Researcher: The target is an AraC-type DNA-binding domain-containing protein from Bacillales.

Target sequence: MDYFERIQDSIEFIEKNLQGEVKITEISSKSCFSAFHFQRIFQAITGFSVQEYIRSRRLSEAAVLLKETRKNILEIALFFQYGSQEAFTRAFVNHFGLTPANYRRGGTIIKQQKKLTFWITKIR

Starting nanobody, numbered sequentially along the chain: QVQLVESGGGLVQAGGSLRLSCAASGSLSSLNPMGWYRQAPGKQRELVAAIISNGGAGYADSVKGRFTLSRDNAKNTVYLQMNSLKPEDTAVYYCNVLFQGDYWGQGTQVTVSS

The two are predicted to dock like this:
């Protein structure tokens, strides 16, 4: 199993757990690297730190929910592990440049982070 | 599928307190937030409070400062301490995992008299 395949397994784990707590030790165990080597390799291959990737993906999925559903913004924030609507709003503004409420109402186009795919998971 | 059982509702005078319990029949993933919703007659179900995996909690503005959410992971149980209750808190209260689909239990009735 090469480095790209091992990093892809870690990305799959992250993607399944975006709505929960994701610890570096849990992610690195899926890659079979030590935690230290995992973070360096992950950044080299993806261009993101692990936490930057998780944050960008959570905010991008939240943006999808803002447009595709009428769910309460507080509920979306808590679903992605923000402890308050205020914390979520700050993170969303810092990342996308506008509030979740304004994004939901307006036609502004944002650049969302998509799931990174370097290896197609085989069906077994 | 985890089964959730609400309890602790009742009739209470305005200004009073109640403590609701949500007991899970199976292991709750620390990765899935859970919380309390309520539905008053003729209204849509609304989120009241939810606990996240690190132990923090978020609250709807209508209950901030009056309600406190806590979790006992050893018992797979979430508690909602409701203080300074108002007649507008009257509703059926449900616990659920956030975004877990359309399954809802029976809930527990809270009635606050003036």
């Amino acid at each position: 199993m090469d480095y790209f395949e091992r990093i892809q397994d870690s990305i799959e784990f992250i993607e399944k757990n975006l709505q929960g707590e994701v610890k570096i030790t849990e992610i690195s165990s899926k890659s079979c690297f030590s935690a230290f080597h995992f973070q360096r390799i992950f950044q080299a291959i993806t261009g993101f730190s692990v936490q930057e990737y998780i944050r960008s993906r959570r905010l991008s999925e939240a943006a999808v929910l803002l447009k595709e559903t009428r769910k309460n913004i507080l509920e979306i924030a808590l679903f992605f592990q923000y402890g308050s609507q205020e914390a979520f709003t700050r993170a969303f503004v810092n990342h996308f440049g506008l509030t979740p409420a304004n994004y939901r109402r307006g036609g502004t186009i944002i650049k969302q982070q998509k799931k990174l795919t370097f290896w197609i998971t085989k069906i077994r | 599928q985890v089964q959730l059982v609400e309890s602790g509702g009742g009739l209470v005078q305005a200004g009073g307190s109640l403590r609701l319990s949500c007991a899970a029949s199976g292991s709750l993933s620390s990765l899935n937030p859970m919380g309390w919703y309520r539905q008053a007659p003729g209204k849509q179900r609304e989120l009241v409070a939810a606990i996240i995996s690190n132990g923090g909690a978020g609250y709807a503005d209508s209950v901030k400062g009056r309600f406190t959410l806590s979790r006992d992971n050893a018992k797979n149980t979430v508690y909602l301490q409701m203080n300074s209750l108002k007649p507008e808190d009257t509703a059926v209260y449900y616990c659920n995992v956030l975004f877990q689909g359309d399954y809802w239990g029976q809930g527990t009735q809270v009635t606050v008299s003036s």

Modeller: All structures and binding outcomes here are computed estimates, and none has been measured.

Researcher: What does Phe99Pro, in the binder's CDR3, do?

Modeller: Predicted binding is reduced. Phe99 lies against the target's Leu65, Lys71, Glu75, Ile76 and Phe79, while the mutant has no reliable placement. Proline's small ring probably cannot cover the same surface in this loop.

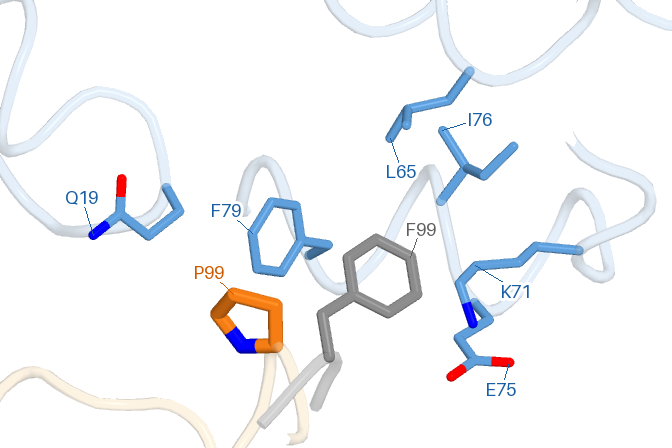
Phe99Pro laid onto the earlier pose near target Leu65, Ile76 and Phe79, with the old side chain gray, the new one orange and target residues blue. Only one of the repeated predictions is pictured each time, with dashes for its possible hydrogen bonds; the discussion ignores those that don't recur across predictions.

Researcher: And Asn32Tyr, in CDR1?

Modeller: That gives a predicted gain and becomes the incumbent. Asn32 hydrogen-bonds to the target's Gln19, whereas tyrosine only grazes Gln19, Gly20 and Gln81. Next door, the binder's Pro33 gains contact with target Leu78, so the benefit may come from how the loop sits.

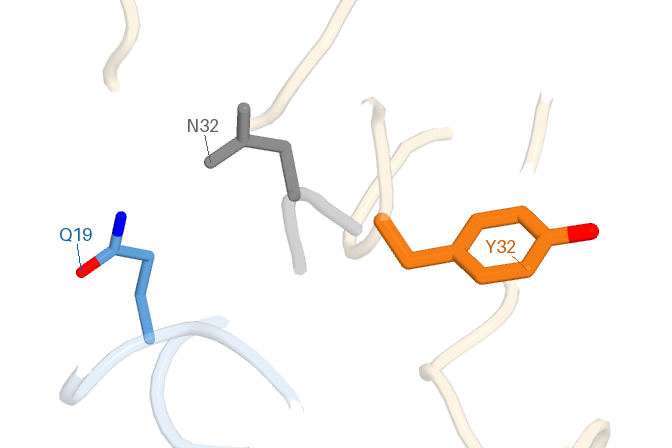
Asn32Tyr beside target Gln19.

Researcher: What about Phe99Pro with Tyr32 in place?

Modeller: The predicted loss is large. Phe99 still covers the target patch around Ile76 and Phe79, and the proline mutant cannot be placed with confidence. Tyr32 does not appear to compensate for removing that ring.

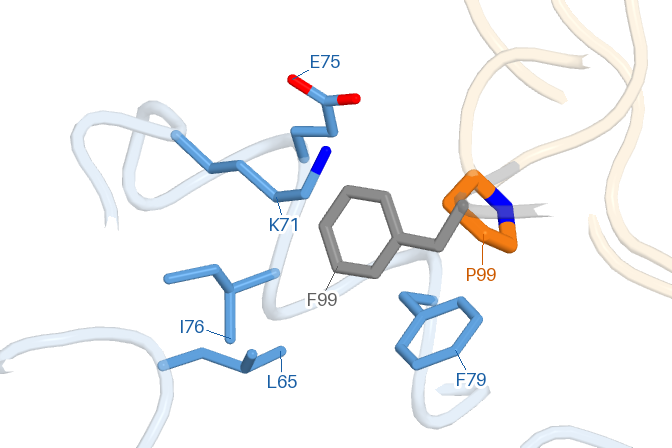
Phe99Pro with target Leu65, Lys71, Glu75, Ile76 and Phe79.

Researcher: How does Ile52Leu in CDR2 fare together with Phe99Tyr?

Modeller: Predicted binding is sharply reduced. Ile52 rests on the target's Leu78 and Gln81, and leucine moves its branch point. Tyrosine adds a hydroxyl to the ring that meets the largely nonpolar Phe79 patch. Either could disturb the fit, but the mutant's pose is too uncertain to say which.

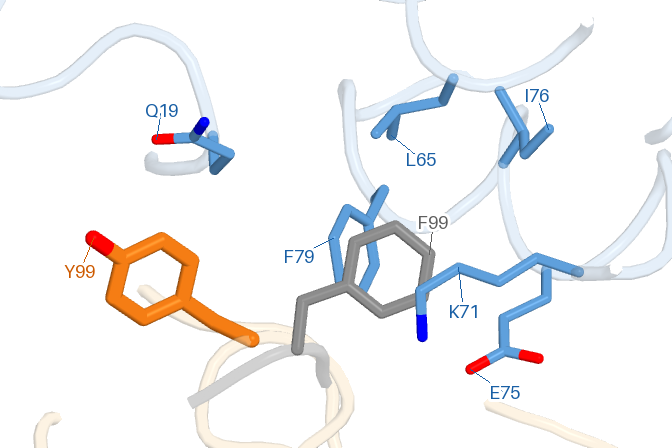
Phe99Tyr near target Leu65, Ile76 and Phe79.

Researcher: What happens with Ser53His, also in CDR2, plus Phe99Trp?

Modeller: The pair brings a predicted loss. Ser53 touches the target's Glu21 and hydrogen-bonds to Gln81 through both backbone and side chain, while Phe99 fits against Ile76 and Phe79. Both replacements are bulkier, so crowding is plausible, though no dependable pose emerges and their effects cannot be separated.

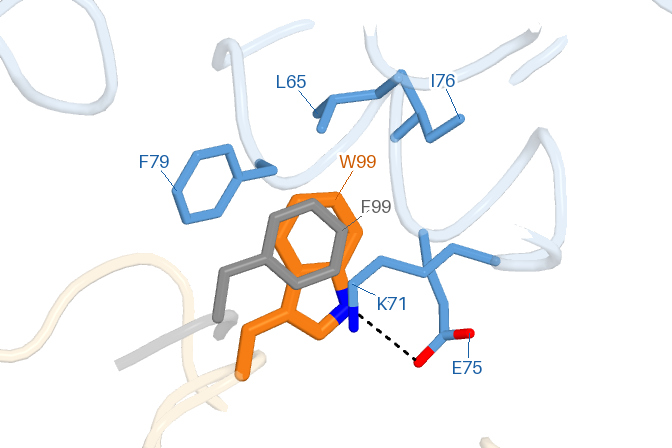
Phe99Trp near target Leu65, Ile76 and Phe79.

Researcher: And Ile52Thr alone?

Modeller: A large loss is predicted, with no settled pose. Threonine keeps isoleucine's branching but is shorter and polar. The surface that Ile52 covers, on the target's Leu78 and Gln81, probably favors a fuller hydrocarbon side chain.

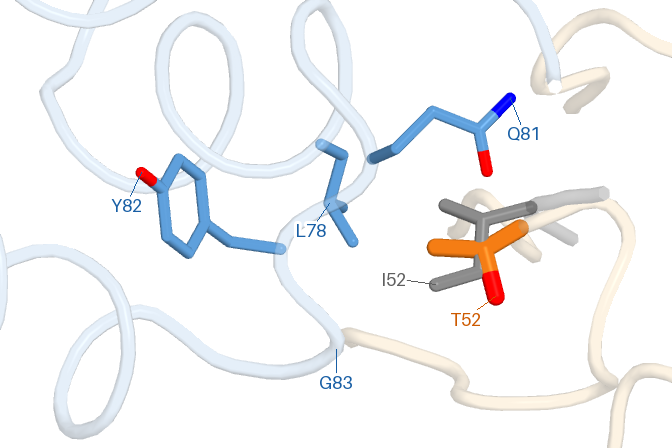
Ile52Thr with target Leu78, Gln81, Tyr82 and Gly83.

Researcher: What about Tyr32Val with Leu98Phe in CDR3?

Modeller: Predicted binding is essentially unchanged, so the incumbent stays. Valine still brushes the target's Gly20 and Gln81, and Phe98 meets Leu78 and Phe79 just as leucine does. Elsewhere, the binder's Leu31 backbone hydrogen-bonds to target Gln81, Pro33 reaches that same residue, and Ile52 reaches target Tyr82. However, Phe99 loses the target's Lys71, Glu75 and Ile76, so the changes may cancel.

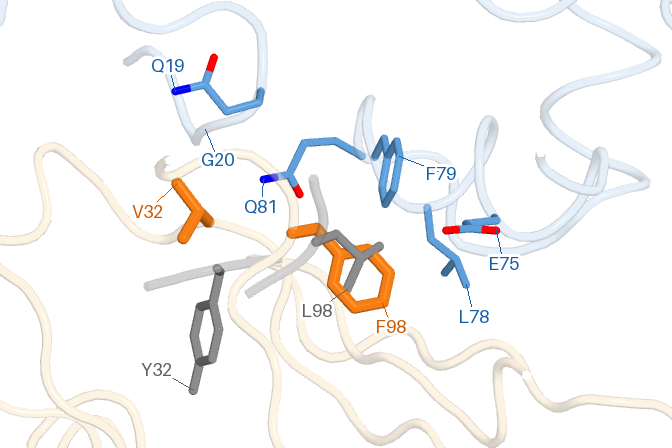
Leu98Phe and Tyr32Val with target Gln19, Gly20, Leu78, Phe79 and Gln81.

Researcher: What does Ser53Asp do?

Modeller: It greatly reduces predicted binding and leaves the pose unresolved. Serine sits against the target's Glu21 while bonding to Gln81. Aspartate would put a larger, negatively charged group beside that glutamate, so repulsion, crowding or both may be responsible.

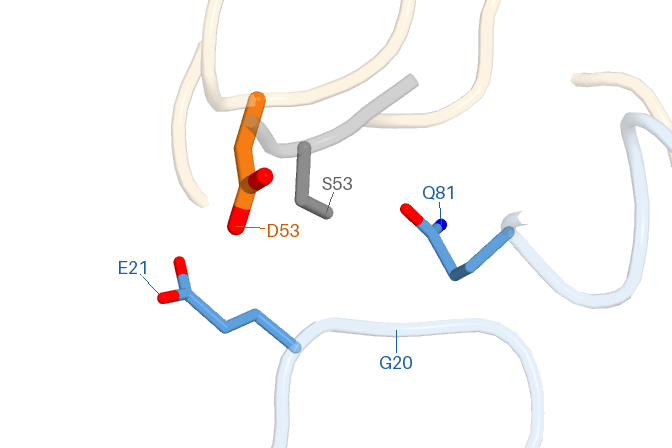
Ser53Asp laid onto the earlier pose, with target Gly20, Glu21 and Gln81.

Researcher: And the opposite charge, Ser53Lys?

Modeller: This is also a large predicted loss. Lysine could in principle pair with the target's Glu21, yet no credible pose replaces serine's fit against Glu21 and Gln81. With both charges disfavored, limited room is the likelier common cause.

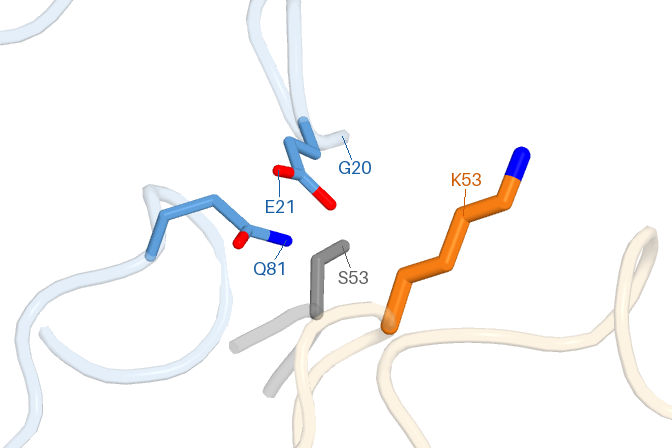
Ser53Lys with target Gly20, Glu21 and Gln81.

Researcher: How about Tyr32Trp with Ser53Ala?

Modeller: Together they leave predicted binding about the same, and neither is kept. Tryptophan skims the target's Gln19 and Gln81, much as tyrosine does. Alanine gives up the side-chain hydrogen bond to Gln81 but keeps the backbone one and the contact with Glu21. This suggests that smallness matters more than the hydroxyl at position 53, although tryptophan could be masking a cost.

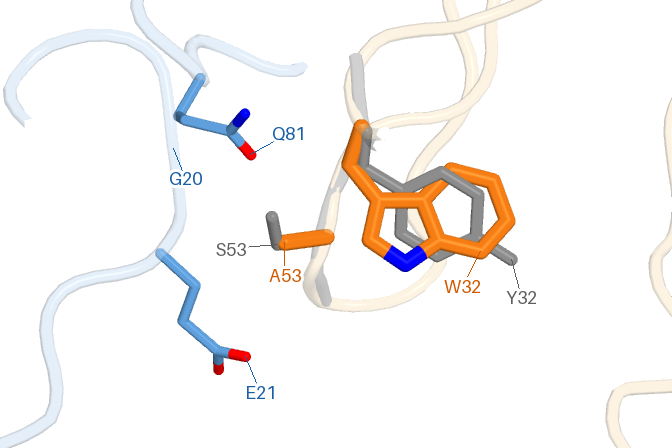
Ser53Ala and Tyr32Trp with target Gly20, Glu21 and Gln81.

Researcher: What comes of Phe99Asn?

Modeller: Predicted binding drops steeply. A small polar amide replaces the ring lying on the target's Leu65, Ile76 and Phe79, and the complex has no trustworthy arrangement. Asparagine is probably a poor partner for those greasy side chains.

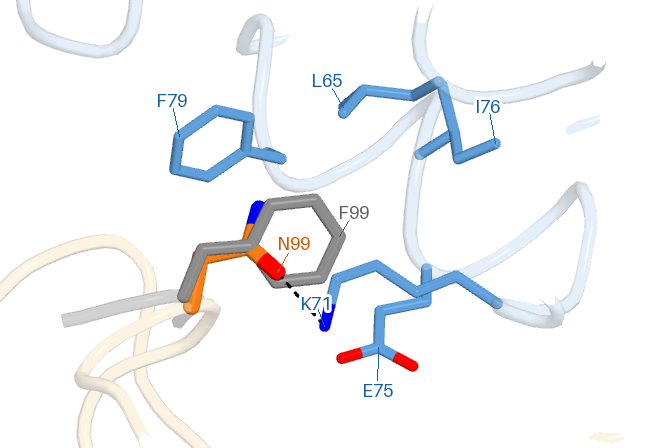
Phe99Asn with target Leu65, Lys71, Glu75, Ile76 and Phe79.

Researcher: And Pro33Lys in CDR1, combined with Ile52Thr?

Modeller: The predicted loss is again large. Pro33 nestles against the target's Leu78 and Phe79, and Ile52 against Leu78 and Gln81. Both become polar, and the mutant's position is uncertain. Since Ile52Thr alone already causes a large predicted loss, this says little about lysine.

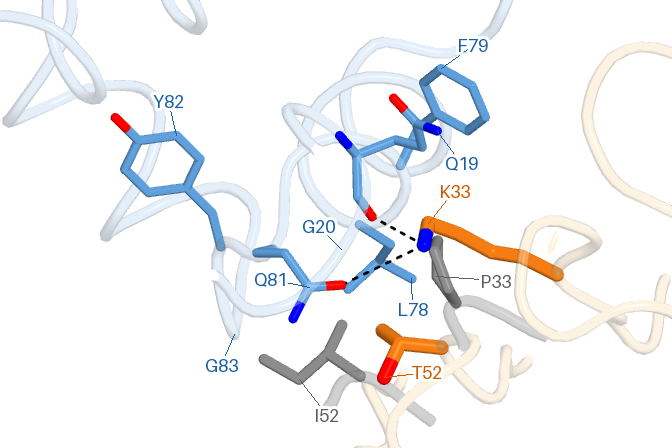
Pro33Lys and Ile52Thr near target Leu78, Phe79 and Gln81.

Researcher: What about Pro33Arg by itself?

Modeller: Predicted binding is heavily reduced, without a reliable pose. Arginine brings a long, charged side chain to where proline meets the target's Leu78 and Phe79, and it removes a restraint on the CDR1 backbone. Either effect could explain the result.

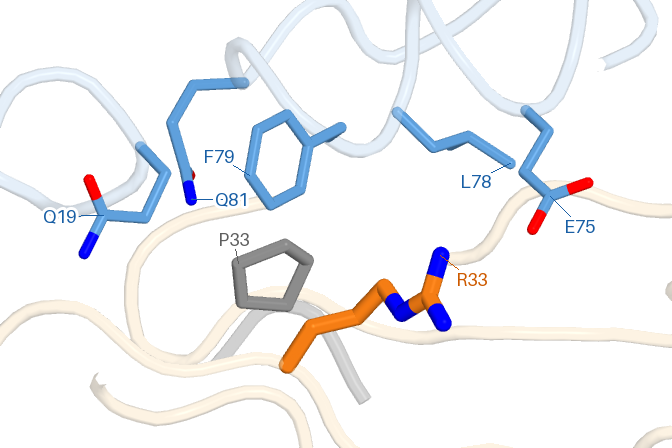
Pro33Arg laid onto the earlier pose, near target Leu78, Phe79 and Gln81.

Researcher: How do Leu31Asn in CDR1 and Gln100Pro in CDR3 fare?

Modeller: Predicted binding is improved, and this mutant becomes the incumbent, retaining Tyr32. Leu31 has no consistent target contact in the previous incumbent, and asparagine only just reaches the target's Gly20. Position 100 makes no stable contact before or after. The contacts therefore do not explain the gain. Proline may stiffen CDR3, but neither mutation can be credited alone.

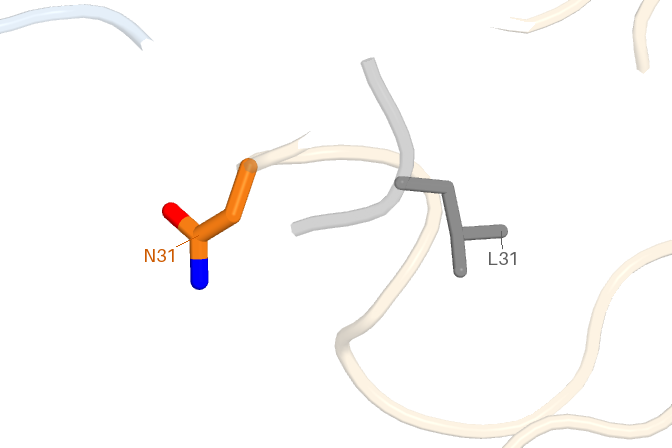
Leu31Asn with the old binder laid onto the new pose and no target residue close enough to draw.

Researcher: What does Phe99Pro do in this background?

Modeller: Here it yields a predicted gain and is carried forward. Proline gives up the target's Leu65, Lys71, Glu75 and Ile76, keeps Phe79 and adds Gln19. The binder's Pro100 now also rests on target Phe79. Meanwhile, binder Pro33 leaves target Leu78 and Phe79, and binder Ile52 leaves Leu78.

The same mutation reduces predicted binding in both earlier backgrounds, so its value depends on Asn31, Pro100 or both. The adjacent prolines may shape CDR3 to meet the target's Phe79 in a different way.

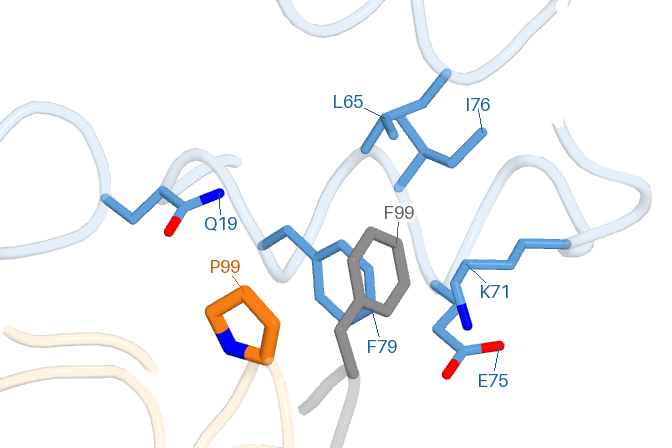
Phe99Pro near target Gln19, Ile76 and Phe79.

Researcher: And Ser30Tyr, in CDR1?

Modeller: There is no appreciable change in predicted binding, and serine stays. The Ser30 backbone hydrogen-bonds to the backbone of the target's Glu21, whereas tyrosine makes no lasting contact. That bond seems dispensable, though the contacts do not show why.

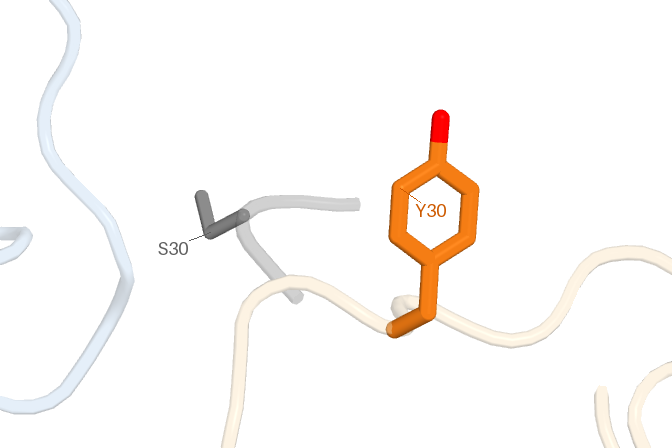
Ser30Tyr with the old binder laid onto the new pose and no target residue near enough to draw.

Researcher: Which design is best overall?

Modeller: The one carrying Leu31Asn, Asn32Tyr, Phe99Pro and Gln100Pro. Its predicted binding is greatly improved over the start, and its interface is modelled with confidence.

Final sequence: QVQLVESGGGLVQAGGSLRLSCAASGSLSSNYPMGWYRQAPGKQRELVAAIISNGGAGYADSVKGRFTLSRDNAKNTVYLQMNSLKPEDTAVYYCNVLPPGDYWGQGTQVTVSS

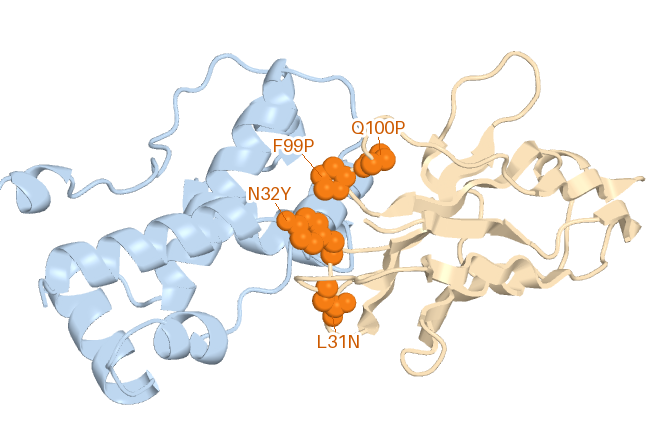
The whole final complex, with the target pale blue, the binder pale orange and side chains that differ from the start as orange spheres.

Researcher: What does this target want from a binder?

Modeller: The predictions favor nonpolar cover for the target's helical Leu74, Leu78 and Phe79. Binder Leu47 meets Leu74, Ala50 meets Leu78, and Leu98, Pro99 and Pro100 gather on Phe79. The framework's Tyr37 hydrogen-bonds to target Glu75, although the framework contacts and Ala50 are never varied.

Along the target's loops, the modelled interface relies on close packing and backbone hydrogen bonds. Binder Asn31 and Ser53 bond to Gln81, Gly58 to Gly83, and Ser30 to Glu21. Binder Pro33 rests on Gln81, Ile52 on Gln81, Tyr82 and Gly83, and Tyr32 on Gln19 and Gly20.

The predictions favor keeping proline at 33, isoleucine at 52 and a small, uncharged residue at 53, while 30, 32 and 98 look more tolerant. They argue against arginine at 33, threonine at 52, either charge at 53 and asparagine at 99. Position 99 must suit its surroundings: phenylalanine is favored with Leu31 and Gln100, and proline once Asn31 and Pro100 are present.